# Substitutions in a minibinder against a PemK-like toxin

The target is a PemK-like, MazF-like toxin of a type II toxin-antitoxin system from an unclassified Sarcina.

Target sequence: MLTIEQGDIIKIDRGKVPFLVVSSDYFNTSGMLVVCPIVPSADEDALHVRIRGQRTEGVVLCEDIVSFSARKRGCTSIDRIQTGELLEIIYRIQSIFDFFPHAK

Starting binder sequence: MTPEELEKKFEEIVKEAEENPNNPEIFRKLKRLFGEIQFKIQQHKFDPDYKEERAIHHKYQKKVVKLIAKHFGEKISDKSLQYLDKMEERMEQ

Backbone model:
Amino acid sequence: MLTIEQGDIIKIDRGKVPFLVVSSDYFNTSGMLVVCPIVPSADEDALHVRIRGQRTEGVVLCEDIVSFSARKRGCTSIDRIQTGELLEIIYRIQSIFDFFPHAK
Amino acid sequence: MTPEELEKKFEEIVKEAEENPNNPEIFRKLKRLFGEIQFKIQQHKFDPDYKEERAIHHKYQKKVVKLIAKHFGEKISDKSLQYLDKMEERMEQ
């Protein structure tokens, strides 16, 4: 059985869409995964990133961040994102959490 | 890890990948090296005595990512690689 890694595209049991694993390999050792859904289409947005994967196409919703216990809920790796696409997605996810000091 | 040690580790992985391109350990070794580079960059982040060394580590960070893409048969653009620069700039601010 292959280990689920950052950049894997997975099917979660009873899930309606595939998900991209965005959490780091280090974080994933906890048995938790952080994922974003991949949908067929979405409105134009800086956080909606179109990907072509190896076999999977769609739009990653970077703002729809979901965590779950991979020990408690079954999932299967079905594809892998291209490395360049993963870099862009991680950058955009990080931007959701940019610190913005309170204006006076 | 010194720049000389980094170069040596990188070249060893390159040689191994050329001899055994389908070996899954290549990806694992590249991920490990990426983490070692990242740790070194962060360890001396604001130390001016290590500015030149950090620049070398940043250079190899991109080289490691290119080799990861090659391992999976991908082409990776300079535009995609610039996200590494952008992520580092964000952390340094």

All structures and binding effects described here are computed predictions, not measurements.

## Trial 1: glutamate 74 to methionine

The first substitution is glutamate 74 to methionine, and predicted binding worsens sharply against the template, the best design so far (here the starting binder). From a binder loop, Glu74 hydrogen-bonds to the target's Gln54 and to both the side chain and backbone of Thr83. With methionine, the binder cannot be placed reliably. The likely loss is the carboxylate's ability to accept hydrogen bonds.

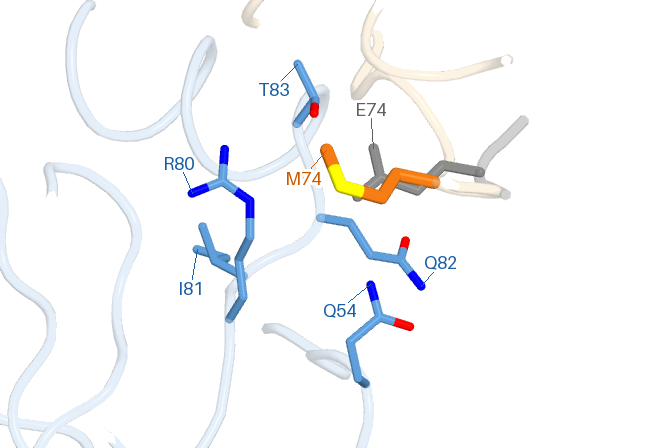
Glutamate 74 to methionine, overlaid on the earlier pose near target Gln54 and Arg80 to Thr83, with the old side chain gray, the new one orange and target residues blue. Only one of the repeated predictions is pictured each time, with dashes for its possible hydrogen bonds; the description keeps to bonds found in a majority of the models.

## Trial 2: arginine 32 to isoleucine, lysine 79 to glutamate

With arginine 32 to isoleucine and lysine 79 to glutamate, predicted binding is far weaker than in the template. Neither original residue, in binder helices 2 and 4, touches the target consistently, yet the variant has no dependable binding position. The contacts do not explain this.

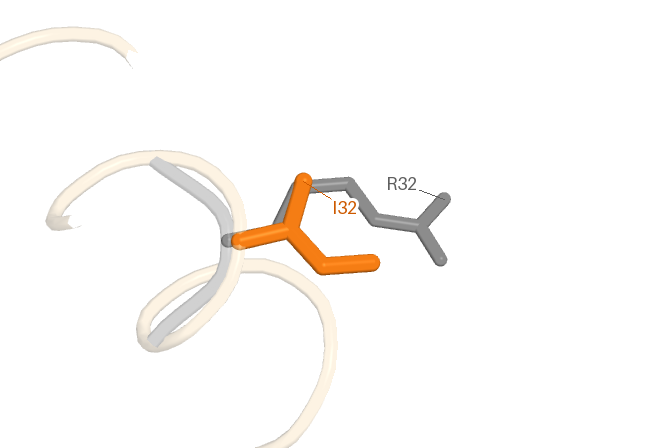
Arginine 32 to isoleucine, overlaid on the earlier pose, with no target residue in range.

## Trial 3: histidine 71 to glutamine

The predicted affinity of the histidine 71 to glutamine variant comes out about even with the template. Neither residue engages the target from this helix 3 position. Elsewhere, binder Glu36 and Phe39 gain contact with target Tyr26, while Lys31 loses its salt bridge to target Asp25 and Glu74 its bond to target Gln54.

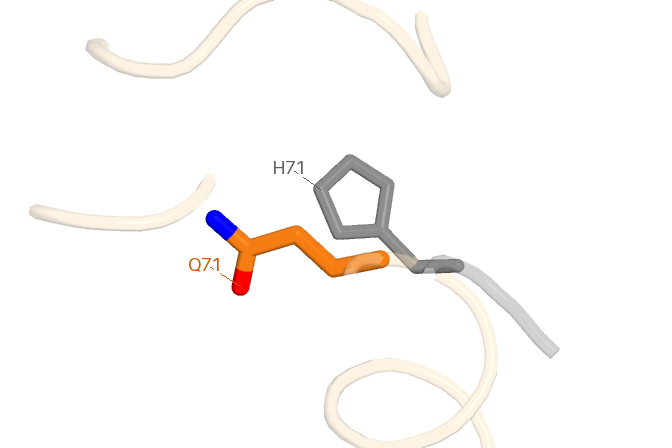
Histidine 71 to glutamine, with no target residue in range.

## Trial 4: tyrosine 83 to glutamate, lysine 86 to isoleucine

Swapped into the template, tyrosine 83 to glutamate and lysine 86 to isoleucine severely impair predicted binding. In helix 4, binder Tyr83 rests against the target's Leu87, Glu88 and Tyr91, and binder Lys86 also leans on Tyr91. The variant finds no reliable placement. A carboxylate probably suits neither the greasy leucine nor the acidic glutamate, though the two substitutions cannot be separated.

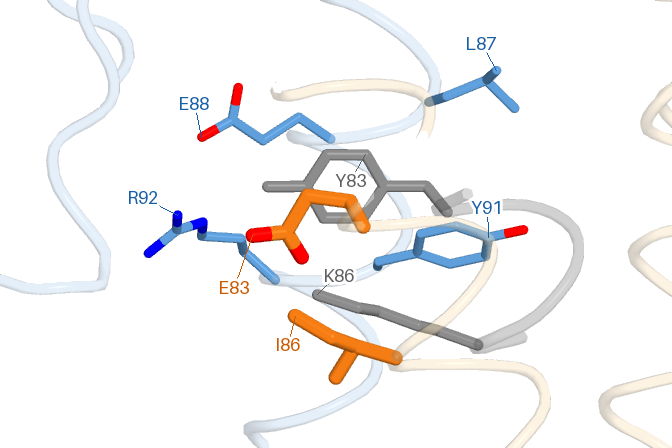
Tyrosine 83 to glutamate and lysine 86 to isoleucine, near target Leu87, Glu88, Tyr91 and Arg92.

## Trial 5: arginine 32 to isoleucine, leucine 33 to aspartate, phenylalanine 72 to histidine

This trial combines arginine 32 to isoleucine, leucine 33 to aspartate and phenylalanine 72 to histidine, and predicted binding improves. Binder Ile32 settles against the target's Asp25, Tyr26 and Thr29, where arginine made no lasting contact, while Asp33 makes none. In helix 3, His72 keeps phenylalanine's contact with target Arg80 and adds a hydrogen bond through its polar ring. Binder Arg28 also gains a salt bridge to target Glu5.

Any of these could contribute, and all three substitutions enter the template. Since Ile32 is acceptable here, the loss in trial 2 may stem from Glu79 or from that pairing.

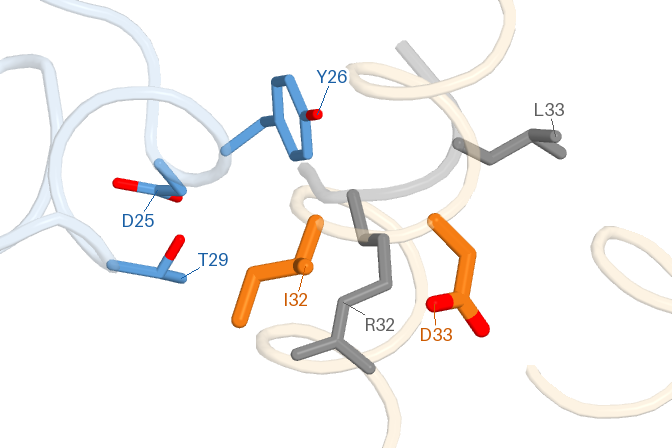
Arginine 32 to isoleucine and leucine 33 to aspartate, with the old binder overlaid on the new pose, near target Asp25, Tyr26 and Thr29.

## Trial 6: methionine 87 to aspartate

In the methionine 87 to aspartate variant, predicted binding is about as strong as in the template. Binder Met87, in helix 4, lies against the target's Tyr91 and Gln94, which the shorter aspartate only grazes. Binder Arg90 also loses its bond to the Tyr91 backbone. Methionine's packing appears dispensable, but it stays in the template.

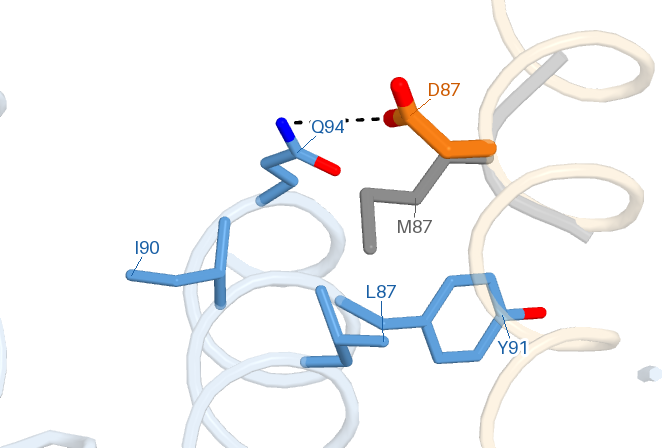
Methionine 87 to aspartate, near target Leu87, Ile90, Tyr91 and Gln94.

## Trial 7: glutamate 88 to histidine

The predicted affinity of the glutamate 88 to histidine variant comes out ahead of the template. This helix 4 position holds no target contact before or after, and binder Ile32 even loses touch with target Tyr26. The contacts leave the gain unexplained. His88 is carried forward.

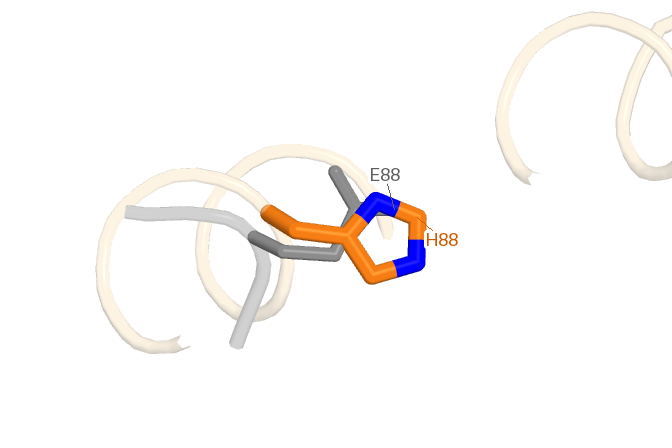
Glutamate 88 to histidine, with no target residue in range.

## Trial 8: arginine 28 to asparagine, glutamate 74 to phenylalanine

Placed in the template, arginine 28 to asparagine and glutamate 74 to phenylalanine greatly weaken predicted binding. Binder Arg28, in helix 2, touches target Thr3, while Glu74 bonds to target Thr83 and now forms a salt bridge with target Arg80. The variant's position on the target becomes uncertain. Phenylalanine can supply neither polar interaction, though shortening residue 28 may also matter.

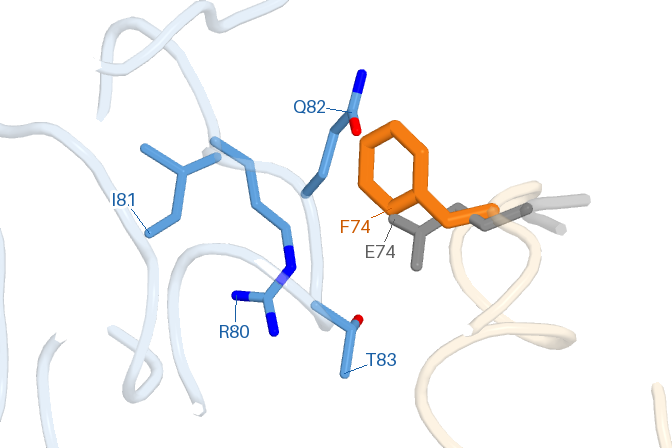
Glutamate 74 to phenylalanine, near target Arg80, Ile81, Gln82 and Thr83.

## Trial 9: glutamine 61 to leucine

Next comes glutamine 61 to leucine, and predicted binding holds. Neither residue engages the target from this spot in binder helix 3, so the added hydrophobic surface presumably has nothing to meet.

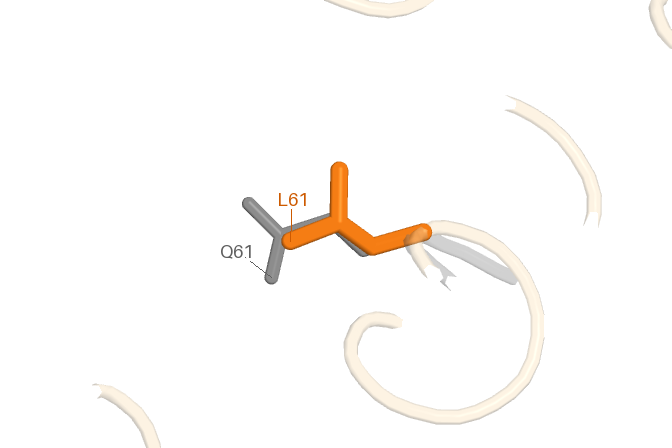
Glutamine 61 to leucine, with no target residue in range.

## Trial 10: phenylalanine 39 to leucine, isoleucine 76 to lysine, lysine 86 to glutamate

With phenylalanine 39 to leucine, isoleucine 76 to lysine and lysine 86 to glutamate, predicted binding is much weaker than in the template. In helix 2, binder Leu39 still meets target Tyr26. However, Lys76 gives up the loop isoleucine's fit against target Thr83 and Gly84, and Glu86 lets go of target Tyr91. Binder Met87 and Arg90 also lose packing. Charge may be unwelcome where isoleucine fitted closely, but no substitution is isolated.

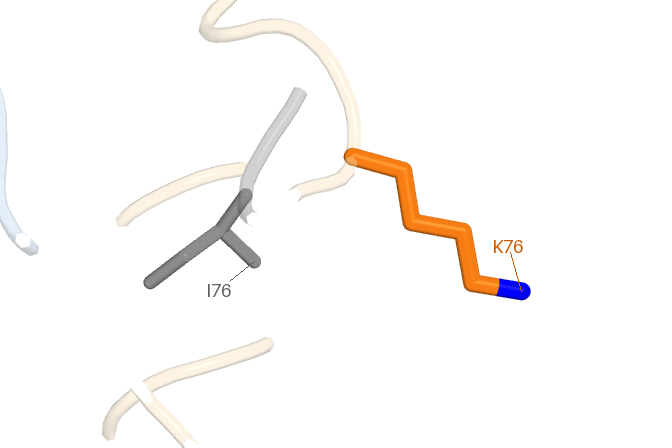
Isoleucine 76 to lysine, with the old binder overlaid on the new pose and no target residue in range.

## Trial 11: lysine 9 to arginine

Set against the template, the predicted affinity of the lysine 9 to arginine variant comes out roughly level. The substitution keeps a positive charge in binder helix 1, where neither residue holds a target contact.

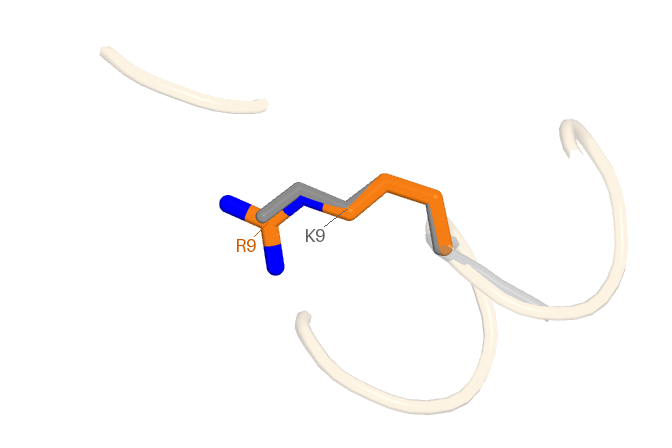
Lysine 9 to arginine, with no target residue in range.

## Trial 12: lysine 31 to glutamine, glutamate 74 to lysine

Swapped into the template, lysine 31 to glutamine and glutamate 74 to lysine sharply reduce predicted binding. Binder Lys31, in helix 2, forms salt bridges with target Glu5 and Asp25, which neutral glutamine cannot do. Lys74 replaces the partner of target Thr83 and Arg80 with a charge that could repel the arginine. No trustworthy complex emerges, and either substitution could be responsible.

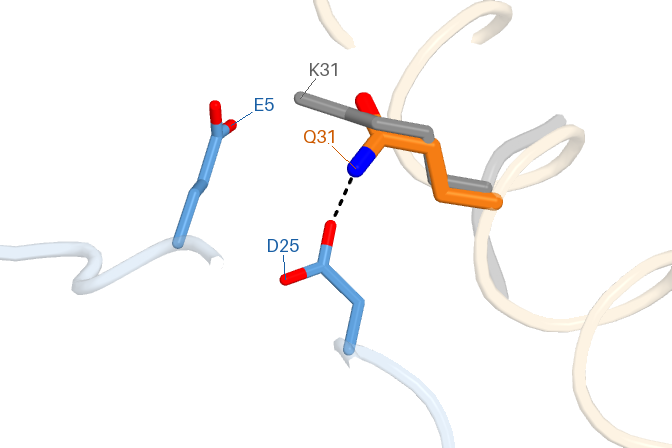
Lysine 31 to glutamine, near target Glu5 and Asp25.

## Trial 13: tyrosine 83 to leucine

Here the substitution is tyrosine 83 to leucine, and predicted binding stays about the same. Binder Leu83 covers the same target residues, Leu87, Glu88 and Tyr91, although binder Val65 and Ile76 lose contacts nearby. Alongside trial 4, this suggests that the site needs hydrophobic bulk more than an aromatic ring.

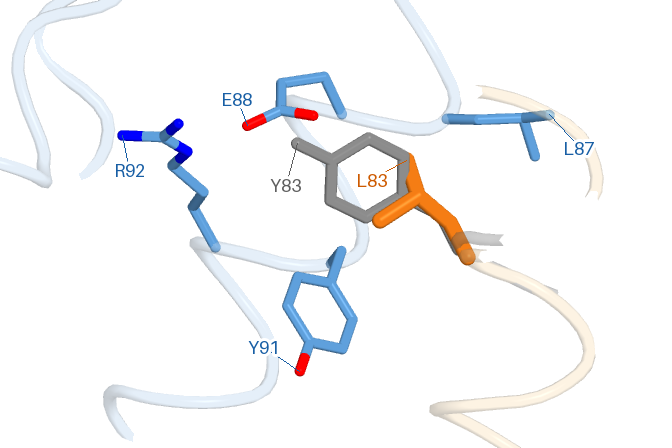
Tyrosine 83 to leucine, near target Leu87, Glu88, Tyr91 and Arg92.

## Trial 14: alanine 17 to methionine, proline 21 to isoleucine

With alanine 17 to methionine and proline 21 to isoleucine, predicted binding is stronger than in the template. Neither position, in binder helix 1 and the following loop, engages the target. In helix 2, Arg28 gains packing against target Glu5 and Ile32 regains target Tyr26, while Lys31 loses some packing against target Asp25. The pair may subtly reposition that helix, but the contacts offer no direct explanation. Both substitutions are kept.

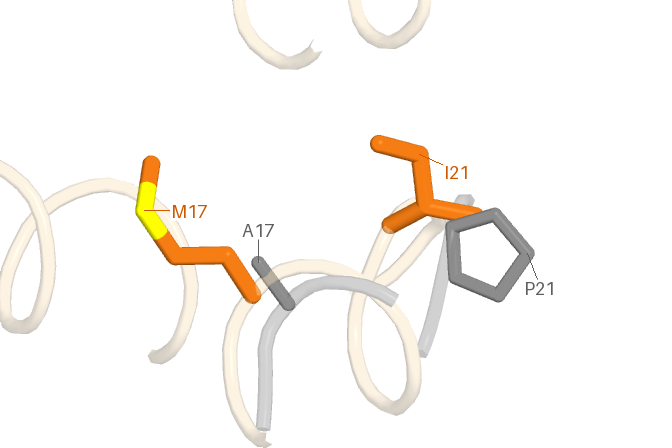
Alanine 17 to methionine and proline 21 to isoleucine, with no target residue in range.

## Trial 15: arginine 28 to leucine, alanine 69 to leucine, arginine 90 to methionine

The variant with arginine 28 to leucine, alanine 69 to leucine and arginine 90 to methionine comes out far behind the template in predicted affinity. Binder Leu28 keeps target Thr3 and Glu5 and adds Asp25, and Leu69, in helix 3, presses on target Thr83, which alanine only brushed. In helix 4, Met90 abandons all of arginine's contacts, including hydrogen bonds to target Tyr91 and Gln94 and a salt bridge to Asp98.

The binder shifts, and His72 leaves target Arg80. Losing Arg90's polar network is a plausible cause, as is crowding by Leu69.

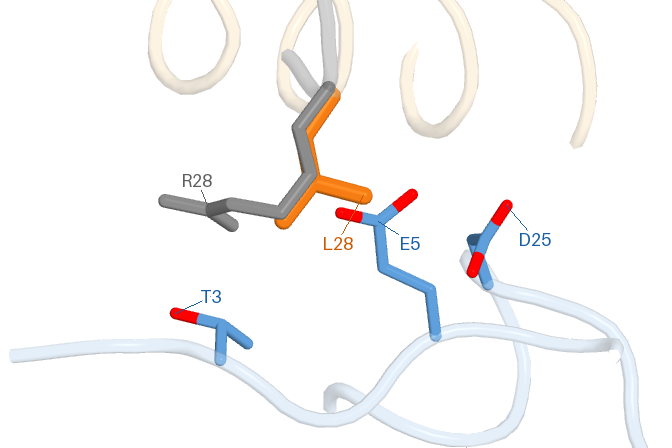
Arginine 28 to leucine, near target Thr3, Glu5 and Asp25.

## Trial 16: phenylalanine 39 to tryptophan, tyrosine 83 to phenylalanine

Placed in the template, phenylalanine 39 to tryptophan and tyrosine 83 to phenylalanine leave predicted binding essentially unchanged. Binder Trp39 still meets target Tyr26, and Phe83 keeps tyrosine's partners, though Arg90 loses its bond to target Gln94. The larger ring at 39 seems tolerated and the hydroxyl at 83 unnecessary.

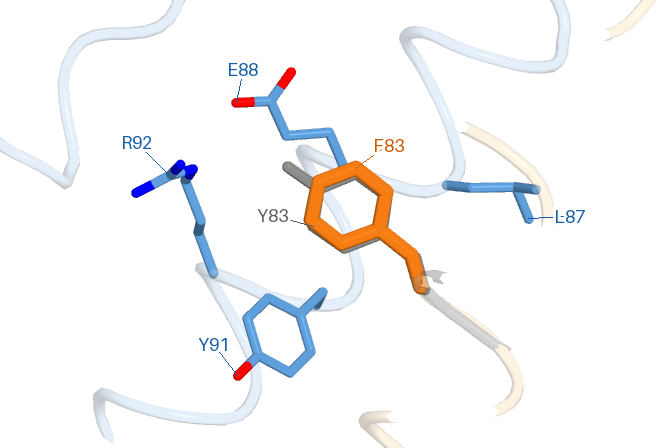
Tyrosine 83 to phenylalanine, near target Leu87, Glu88, Tyr91 and Arg92.

## Trial 17: glutamate 36 to leucine, glutamate 74 to phenylalanine

This trial pairs glutamate 36 to leucine with glutamate 74 to phenylalanine, and predicted binding worsens. In helix 2, binder Leu36 keeps contact with target Tyr26. Unlike in trial 8, Phe74 finds a place, along target Arg80, Ile81 and Gln82, but the hydrogen bonds to Thr83 are gone. Packing apparently cannot fully replace them, although Leu36 may share the cost.

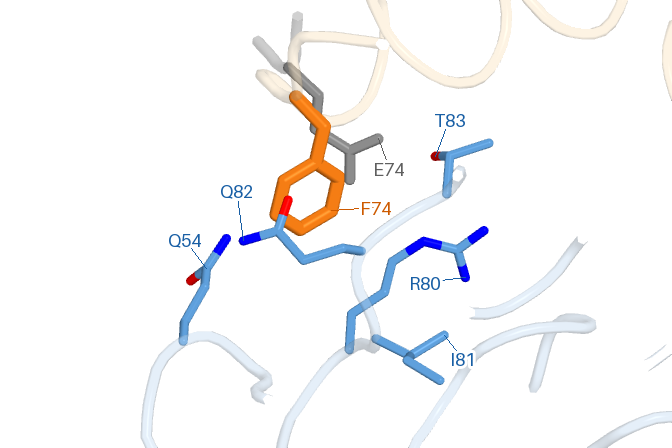
Glutamate 74 to phenylalanine, near target Gln54 and Arg80 to Thr83.

## The final design

The best design is the template from trial 14, carrying Met17, Ile21, Ile32, Asp33, His72 and His88. Its modelled interface is confident, and it is predicted to bind far better than the starting binder.

Final sequence: MTPEELEKKFEEIVKEMEENINNPEIFRKLKIDFGEIQFKIQQHKFDPDYKEERAIHHKYQKKVVKLIAKHHGEKISDKSLQYLDKMHERMEQ

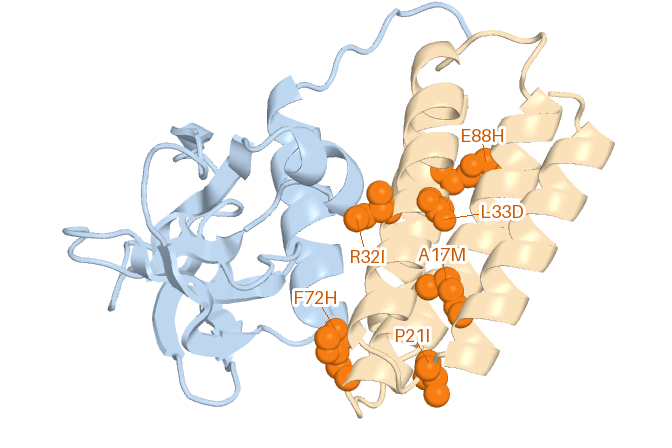
The final complex, with the target pale blue, the binder pale orange and side chains that differ from the start as orange spheres.

## What this target wants from a binder

The predictions most clearly favor glutamate at binder position 74, accepting hydrogen bonds from target Thr83. Every variant lacking it fares worse, though only methionine is tried alone. Nearby, they favor designs with His72 bonding to target Arg80 and hydrophobic Ile76 against target Thr83 and Gly84.

Along the target helix bearing Leu87 and Tyr91, the predictions favor a hydrophobic residue at binder position 83, whether tyrosine, phenylalanine or leucine. Lys86 against target Tyr91 and Arg90 reaching target Asp98 are best kept, while binder position 87 is forgiving. In helix 2, the favored arrangement has Lys31 facing target Glu5 and Asp25, with Ile32 and an aromatic residue at 39 beside target Tyr26.

Avoid replacing Glu74 with a nonpolar or positive residue. Be wary of charge at binder positions 76 and 83, glutamate at 79 or 86, and removing the charge of Lys31 or Arg90, although those warnings all rest on combined substitutions.